The starting design was an antibody Fv modelled against L-dopachrome isomerase from Negativicutes, or possibly one domain of that enzyme. It sat mainly on its heavy chain, whose three CDR loops spread over a surface of helices and loops. Residues are numbered sequentially along each chain.

Target: MPMIQVKVTTPLTAEQDVKIHDELTKAVVEVFHKPIDYVMVNVEPDSDLWMAGQKLAKGVYVSACLMGDMKNNDCDAFTARVCELFKQTLGIEGVHVYITFQTINQWGWDGKIL

Starting design: VH: QVQLVQSGAEVKKPGSSVKVSCKASGGDINQFAISWVRQAPGQGLEWMGWIFRYPDKTNYAQKFQGRVIITADESSNTAYMELNSLKSEDTAVYYCAKRAGAVWEGGRLRLLRALDIWGQGTMVTVSS VL: DIVLTQTPLSLPVSLGDQASISCRSSQSLLDENGNTFLHWYLQKPGQSPKLLIYKVSNRASGVPDRFSGSGSGTDFTLKISRVEAEDLGVYFCSQSRPFSTITFGAGTKLELK

Co-folded model of the target and the binder:
Amino acid sequence: MPMIQVKVTTPLTAEQDVKIHDELTKAVVEVFHKPIDYVMVNVEPDSDLWMAGQKLAKGVYVSACLMGDMKNNDCDAFTARVCELFKQTLGIEGVHVYITFQTINQWGWDGKIL
Amino acid sequence: QVQLVQSGAEVKKPGSSVKVSCKASGGDINQFAISWVRQAPGQGLEWMGWIFRYPDKTNYAQKFQGRVIITADESSNTAYMELNSLKSEDTAVYYCAKRAGAVWEGGRLRLLRALDIWGQGTMVTVSS
Amino acid sequence: DIVLTQTPLSLPVSLGDQASISCRSSQSLLDENGNTFLHWYLQKPGQSPKLLIYKVSNRASGVPDRFSGSGSGTDFTLKISRVEAEDLGVYFCSQSRPFSTITFGAGTKLELK
Repeated sequence: MPMIQVKVTTPLTAEQDVKIHDELTKAVVEVFHKPIDYVMVNVEPDSDLWMAGQKLAKGVYVSACLMGDMKNNDCDAFTARVCELFKQTLGIEGVHVYITFQTINQWGWDGKIL
Repeated sequence: QVQLVQSGAEVKKPGSSVKVSCKASGGDINQFAISWVRQAPGQGLEWMGWIFRYPDKTNYAQKFQGRVIITADESSNTAYMELNSLKSEDTAVYYCAKRAGAVWEGGRLRLLRALDIWGQGTMVTVSS
Repeated sequence: DIVLTQTPLSLPVSLGDQASISCRSSQSLLDENGNTFLHWYLQKPGQSPKLLIYKVSNRASGVPDRFSGSGSGTDFTLKISRVEAEDLGVYFCSQSRPFSTITFGAGTKLELK
């Protein structure tokens, strides 16, 4: 039930795609102390992101939905880790990365609500 | 490194209940399932059920459905297994074990699903 | 339920022997994503079980390379190339293919002749 959705401006190689999925999964597990078994990650490349009225050549939006409360310190640690990932992998600067965090209390899974 | 430490041995009468504790250290109980596995004297391993504390989801082996209750407490980082309506055939060592979801090996995330860390076991004797 | 059948139930050996233990599953342990969830545990006398091999052939941390696992679908084998005294005990195969359930084989006792 952690769900991480990513929109990134650039195309991804197969290697970059695997690395981003693996590292985002690891970040959710390690930063938020969640079981990997329930972590879902989606990465959409070639996204048309605009900031300050300008088209971003390199930018990322991340939507992090979790069940249960999130501490600000954990959200801050996740933000730092995600920004470093996209900087190292795609050369995207942190000023062009937004991350939103949302507590979702109702999750459907395996034919019923959790 | 995760460690699991279980409560001490118990002697119970038939028809009573037992509750065994399993305290985790070096890891967060929210991050992994805890399984309970028993072993009668001279016998094999028998899986009883598991809990993921997050999202507080349990599953029980059909043999124990209705008699076993597995719970977990985040604040104490401890899982519990309660077995009700005890019979002499419930005499066994009861283990808790941590399920590994995945590990990092060779720079890649590898799915695992095995029981990688086990508690020391708790002997429960049911006698009249 | 998925049933695991181990053979033999008892395997007497001399130190230095090669040993081979079979595990047969009533259903394929291969999932739709290409994972085969068959594991091996060793329980030494007086101890808790310890993970030895996961997903057919992957040695757990600290497990010597004289241990090897193989097989596919429903038929699996654990081999020990040269048995040492520390290898004595009961070997269990286990499956975790369903998300929420685990089953074990009956065990194979590796013991000195």

In CDR-H1, heavy Asp28 and Gln31 lay against target His33. In CDR-H2, heavy Phe52, Tyr54 and Pro55 covered a patch that included target Met1, Pro35, Tyr38 and Met67. From CDR-H3, heavy Arg99 formed a salt bridge with target Asp37, Ala102 met target Ile36, and Trp104 and Leu109 rested on the helix bearing target Asp22. The light chain contributed Phe99, set against target Asp37, Tyr38 and Trp109.

All structures and outcomes here came from computation, and none was measured in the laboratory. Each trial was built on the best design up to that point, called the current lead, and compared with it.

## Trial 1: Heavy 104

Heavy W104Y left predicted binding essentially unchanged. The tryptophan in CDR-H3 had lain across target Asp22 and Lys26, whereas the smaller tyrosine kept only Lys26. Either ring offers a flat face to the methylene groups of a lysine, which may be why the exchange cost little. The starting design remained the current lead.

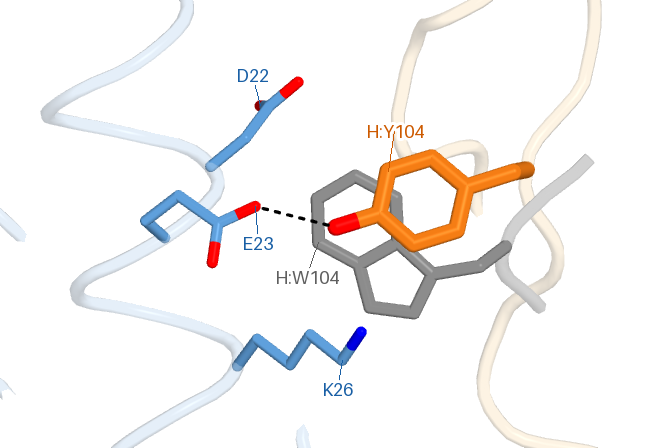
Heavy W104Y is shown near target Asp22, Glu23 and Lys26, with the old side chain in gray, the new one in orange and target residues in blue. In every panel, a dashed line is a polar contact in that particular model; only those that persist from model to model count as bonds in the text.

## Trial 2: Heavy 31

Heavy Q31Y was predicted to diminish binding. Glutamine had hydrogen-bonded to the backbone of target Val29 and touched His33 and Lys34. Tyrosine leaned on His33 and formed a hydrogen bond to it, but gave up the other partners, and heavy Pro55 lost contact with target Leu114. A rigid ring probably followed this surface less well than a flexible chain, and the replacement was dropped.

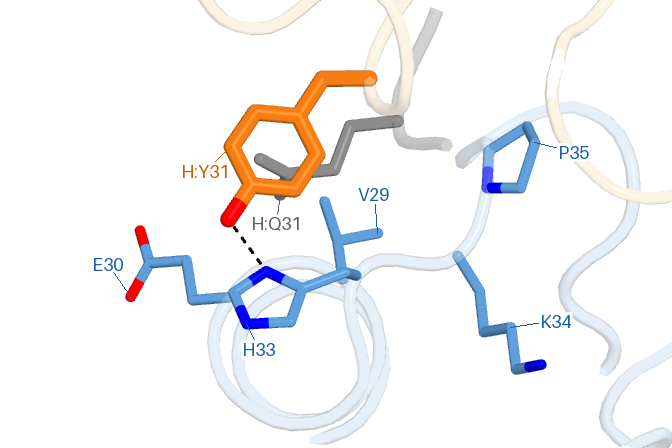
Heavy Q31Y is shown with target Val29, His33 and Lys34.

## Trial 3: Heavy 30 and 54, light 99

With heavy N30H + heavy Y54D + light F99R, predicted affinity fell sharply. The model could no longer place the antibody reliably, so the new contacts were unknown. Heavy Asn30 had only grazed the target, but heavy Tyr54 and light Phe99 had both made broad aromatic contacts. Turning both into charged residues plausibly removed much of the nonpolar interface, although the individual effects could not be separated. None was kept.

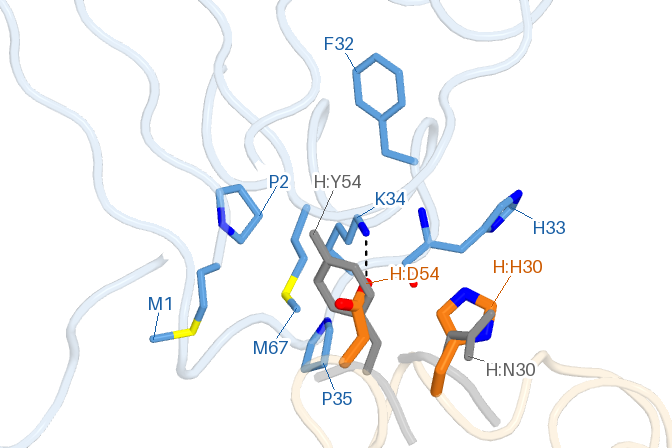
Heavy Y54D and N30H are shown near target Met1, His33, Lys34, Pro35 and Met67.

## Trial 4: Heavy 54

Heavy Y54D alone made the antibody far less likely to bind, by the model. Again no dependable binding position emerged. The tyrosine had nestled among target Met1, Pro2, Lys34, Pro35 and Met67 and hydrogen-bonded to the Met67 backbone. Aspartate is presumably too short to fill that space, and its charge is costly to bury among methionines and prolines. This rejected replacement was enough to account for the previous loss, though it did not show that its companions there were harmless.

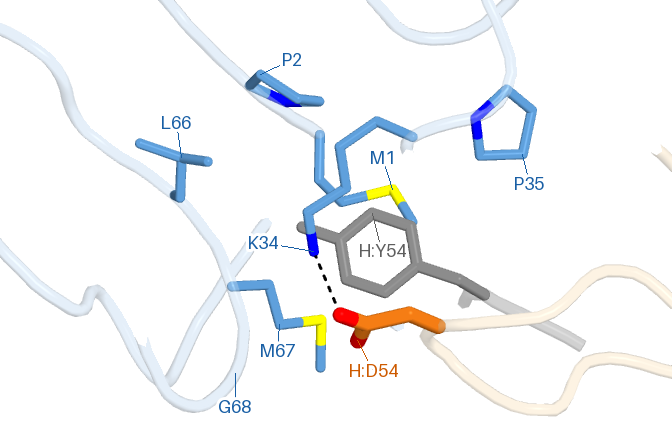
Heavy Y54D is shown among target Met1, Pro2, Lys34, Pro35 and Met67.

## Trial 5: Heavy 101, light 99

Predicted binding was greatly reduced by heavy G101K + light F99M. The placement of the variant was uncertain, leaving only the old contacts as a guide. Heavy Gly101 had sat at the edge of target Ile36 and Asp37, where a long lysine may have lacked room. At light 99, methionine kept the nonpolar character but removed the ring beside target Tyr38 and Trp109. Either could have been responsible, and both were discarded.

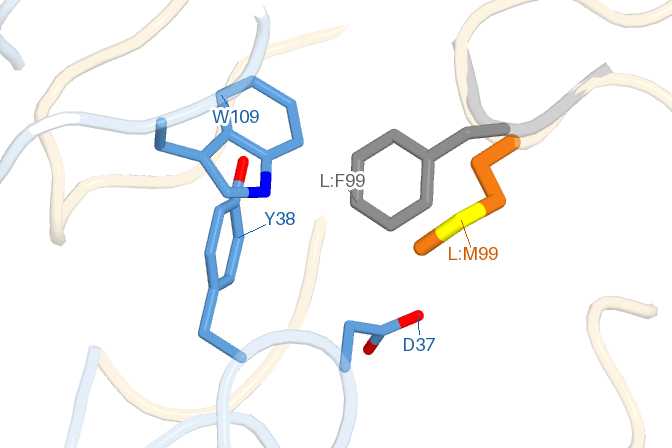
Light F99M is shown near target Asp37, Tyr38 and Trp109, with the variant laid onto the earlier design's pose.

## Trial 6: Heavy 31 and 103

Heavy Q31M + V103I was predicted to boost binding. Methionine at 31 lay against target Val29 and His33, without glutamine's backbone hydrogen bond or its contact with Lys34. Neither valine nor isoleucine at 103 engaged the target consistently. A flexible, nonpolar chain reaching Val29, which tyrosine had not done, offered a plausible explanation, but an indirect effect of Ile103 on CDR-H3 could not be excluded. Both replacements entered the current lead.

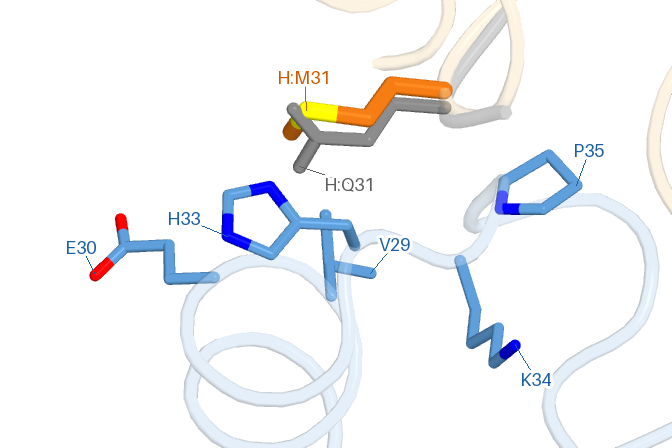
Heavy Q31M is shown with target Val29, His33 and Lys34.

## Trial 7: Heavy 52 and 102

After heavy F52L + A102T, predicted affinity dropped steeply. Leucine at 52 still met target Pro35 and Tyr38 but did not reach Asp37 as phenylalanine had. Threonine at 102, like alanine, touched target Ile36. Elsewhere, contacts present in the current lead disappeared: heavy Trp104 left target Glu23, and heavy Leu109 lost a backbone hydrogen bond to target Asp22. The missing ring or the bulkier, branched threonine may have shifted the fit, and neither was retained.

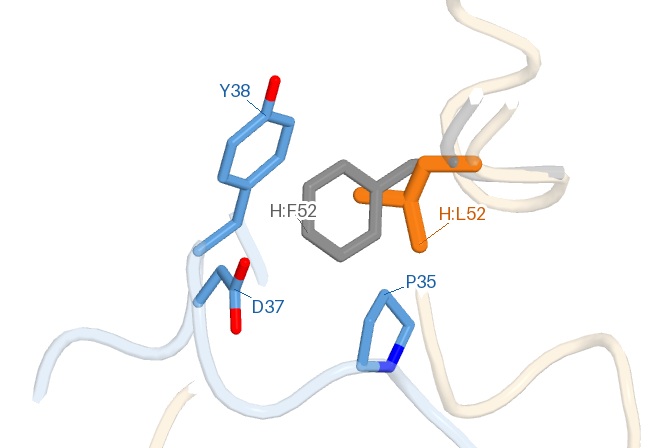
Heavy F52L is shown against target Pro35, Asp37 and Tyr38.

## Trial 8: Heavy 32, 52 and 109

Heavy F32L + F52L + L109F reduced predicted binding by a large margin. Position 32 lost its faint contact with target Pro35, and Leu52 again fell short of target Asp37. Phenylalanine at 109 kept target Asp22, Thr25 and Ile36 and added Lys26, though the backbone hydrogen bond was gone. Heavy Met31 also parted from target Val29, and heavy Trp104 from Glu23. Suspicion fell on F52L, shared with the previous trial, but it was never tested alone. The current lead stood.

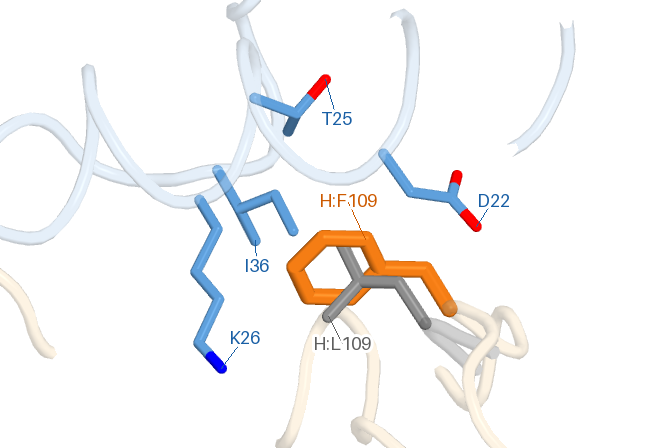
Heavy L109F is shown with target Asp22, Thr25, Lys26 and Ile36.

## Trial 9: Heavy 31, 55 and 109

By the model, heavy M31Q + P55V + L109I was much less likely to bind. The restored glutamine only skimmed target His33, Lys34 and Pro35. Valine at 55 kept target Tyr38 but exchanged Met67 and Leu114 for Met1 and Trp109. Isoleucine at 109 kept leucine's neighbours without the backbone hydrogen bond.

CDR-H2 appeared to have moved. Heavy Tyr54 switched its hydrogen bond from the backbone of target Met67 to that of Met1 and touched Tyr38, heavy Phe52 lost target Asp37, and heavy Lys57 gained a salt bridge with target Asp110. Proline restricts the backbone, so its removal may have allowed this rearrangement. The set was rejected.

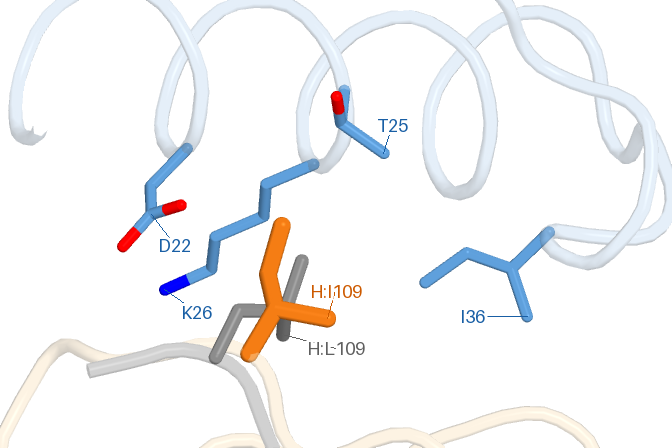
Heavy L109I is shown with target Asp22, Thr25, Lys26 and Ile36.

## Trial 10: Heavy 113

Predicted affinity rose with heavy R113Y. The arginine in CDR-H3 had made no lasting contact with the target, whereas tyrosine settled against target Asp37. Farther away, heavy Asp28 gained contact and a hydrogen bond with target His33. Since heavy Arg99 already supplied a counter-charge for Asp37, a ring that added contact surface may have been more useful than another arginine. Tyr113 joined the current lead.

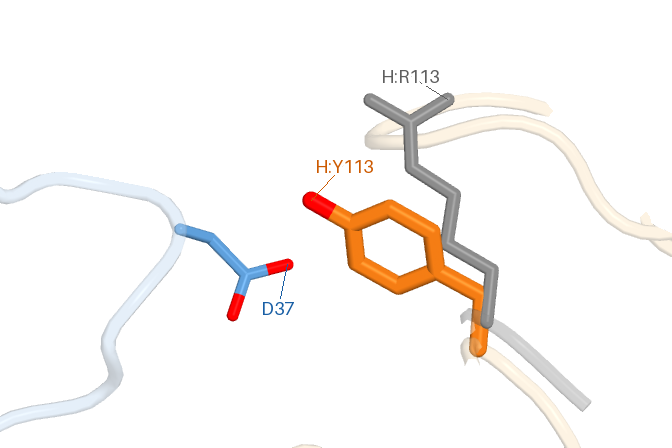
Heavy R113Y is shown beside target Asp37.

## Trial 11: Heavy 104 and 110

Heavy W104Y + R110K made no clear difference to predicted binding. Tyrosine traded tryptophan's contacts with target Asp22, Glu23 and Lys26 for a hydrogen bond to Glu23, and heavy Leu109 slipped off target Ile36. Position 110 had no regular partner as either arginine or lysine. As in the first trial, position 104 seemed to tolerate either ring, even though the contacts differed. The current lead was left as it was.

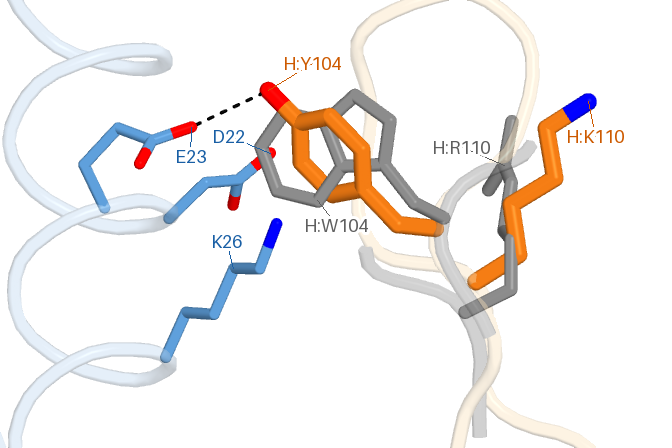
Heavy W104Y and R110K are shown near target Asp22, Glu23 and Lys26.

## Trial 12: Heavy 30, 52 and 55

Heavy N30R + F52H + P55V was predicted to diminish binding severely. Position 30 stayed peripheral. Histidine at 52, like leucine before it, held target Pro35 and Tyr38 but missed Asp37, while valine at 55 lost target Met1 and Met67. Heavy Tyr54 acquired a hydrogen bond to the target Met1 backbone, as it had in the other P55V variant. In CDR-H1, heavy Asp28 left target His33, and heavy Met31 slid from target Val29 toward Lys34 and Pro35. The pattern suggested that Phe52 and Pro55 helped seat both loops, and these replacements were not carried forward.

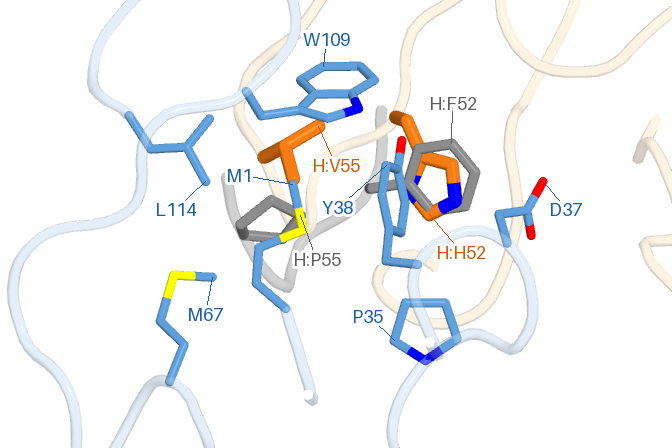
Heavy P55V and F52H are shown near target Met1, Pro35, Asp37, Tyr38, Met67 and Leu114.

## Trial 13: Heavy 53, 101 and 109

With heavy R53A + G101A + L109F, predicted binding improved. Position 53 had no consistent target contact before or after. Alanine at 101 brushed target Ile36 and Asp37, which glycine had not done in the current lead. Phenylalanine at 109 gave up the backbone hydrogen bond to target Asp22 but extended over Lys26 as well as Asp22, Thr25 and Ile36.

The larger ring may have covered the helix better, and the alanines may have influenced loop shape, but credit could not be divided. The result did suggest that the loss in trial 8 owed more to the companions of L109F. All three replacements passed into the current lead.

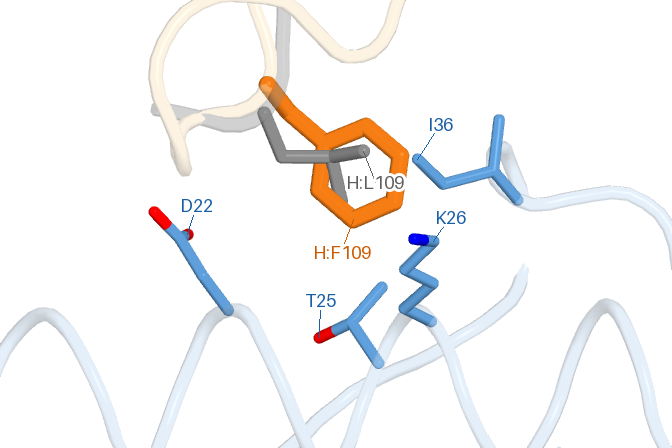
Heavy L109F is shown against target Asp22, Thr25, Lys26 and Ile36.

## Trial 14: Heavy 30 and 32, light 99

A large fall in predicted affinity followed heavy N30E + heavy F32H + light F99L. Glutamate at 30 remained at the fringe, and histidine at 32 lost phenylalanine's slight contact with target Pro35. Leucine at light 99 kept target Asp37 and Tyr38 but no longer reached Trp109. The lost aromatic contact may have mattered, as may the shape of CDR-H1, but these small contact changes did not fully explain so large a drop. The variant was set aside.

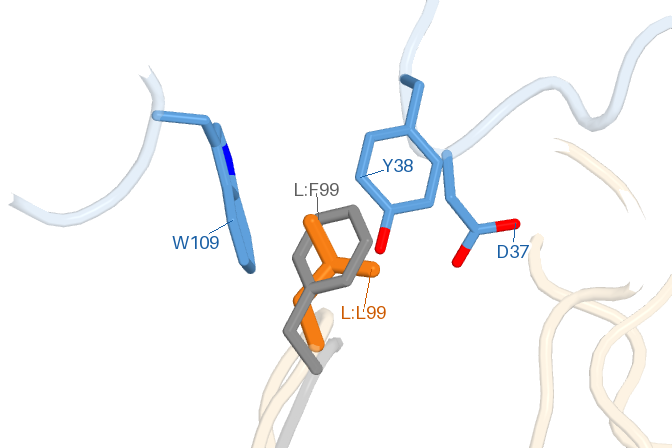
Light F99L is shown with target Asp37, Tyr38 and Trp109.

## Trial 15: Heavy 32 and 108, light 99

Heavy F32Y + heavy R108K + light F99Y was less likely to bind, by the model. Tyrosine at heavy 32 stayed marginal to target Pro35. Tyrosine at light 99 preserved the ring's contacts and added a hydrogen bond to the target Asp37 backbone. Heavy Arg108, however, had lain against target Val18 and Asp22 and formed a salt bridge with the latter, while lysine scarcely reached Asp22. Losing arginine's reach and broad charged group was the most visible cost, though it was not isolated. None of the replacements was adopted.

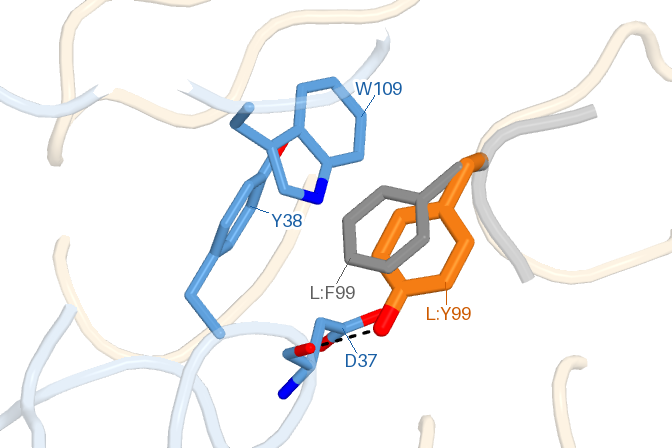
Light F99Y is shown with target Asp37, Tyr38 and Trp109.

## What the predictions favored

The best design came from trial 13 and carried heavy Q31M + R53A + G101A + V103I + L109F + R113Y, with the light chain unchanged. Its predicted binding was far better than that of the starting design, and its interface was modelled with confidence.

Final design: VH: QVQLVQSGAEVKKPGSSVKVSCKASGGDINMFAISWVRQAPGQGLEWMGWIFAYPDKTNYAQKFQGRVIITADESSNTAYMELNSLKSEDTAVYYCAKRAAAIWEGGRFRLLYALDIWGQGTMVTVSS VL: DIVLTQTPLSLPVSLGDQASISCRSSQSLLDENGNTFLHWYLQKPGQSPKLLIYKVSNRASGVPDRFSGSGSGTDFTLKISRVEAEDLGVYFCSQSRPFSTITFGAGTKLELK

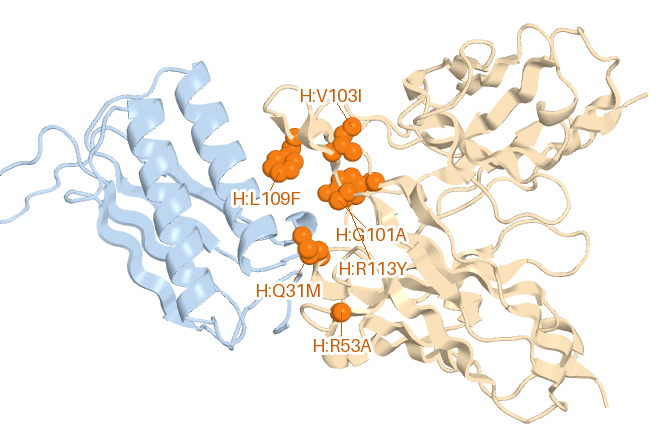
The whole final complex is shown with the target in pale blue, the binder in pale orange and the side chains that differ from the start as orange spheres.

The predictions favored an aromatic centre over target Pro35, Tyr38 and Met67, made of heavy Phe52, Tyr54 and Pro55, with light Phe99 extending to target Trp109. The evidence was most direct for Tyr54, since the other three were only replaced in combination. Around target Asp37, the best design retained the salt bridge from heavy Arg99, which was never varied, and carried a small alanine at heavy 101. Tyrosine was favored over arginine at heavy 113, although its Asp37 contact was not prominent in the final model.

Along the target helix from Val18 to Lys26, the favored combination had a large nonpolar ring at heavy 109 and arginine at heavy 108 paired with Asp22, while tryptophan and tyrosine served about equally at heavy 104. Near target Val29 and His33, it had a flexible methionine at heavy 31 and a hydrogen bond from heavy Asp28.

The predictions argued against aspartate at heavy 54 and tyrosine at heavy 31. Less directly, they warned against smaller side chains at heavy 52, valine in place of heavy Pro55, lysine at heavy 101 or 108, and non-aromatic residues at light 99. New hydrogen bonds and salt bridges appeared in several variants predicted to bind worse, so the safer course was to keep the existing fit and add contact surface around it.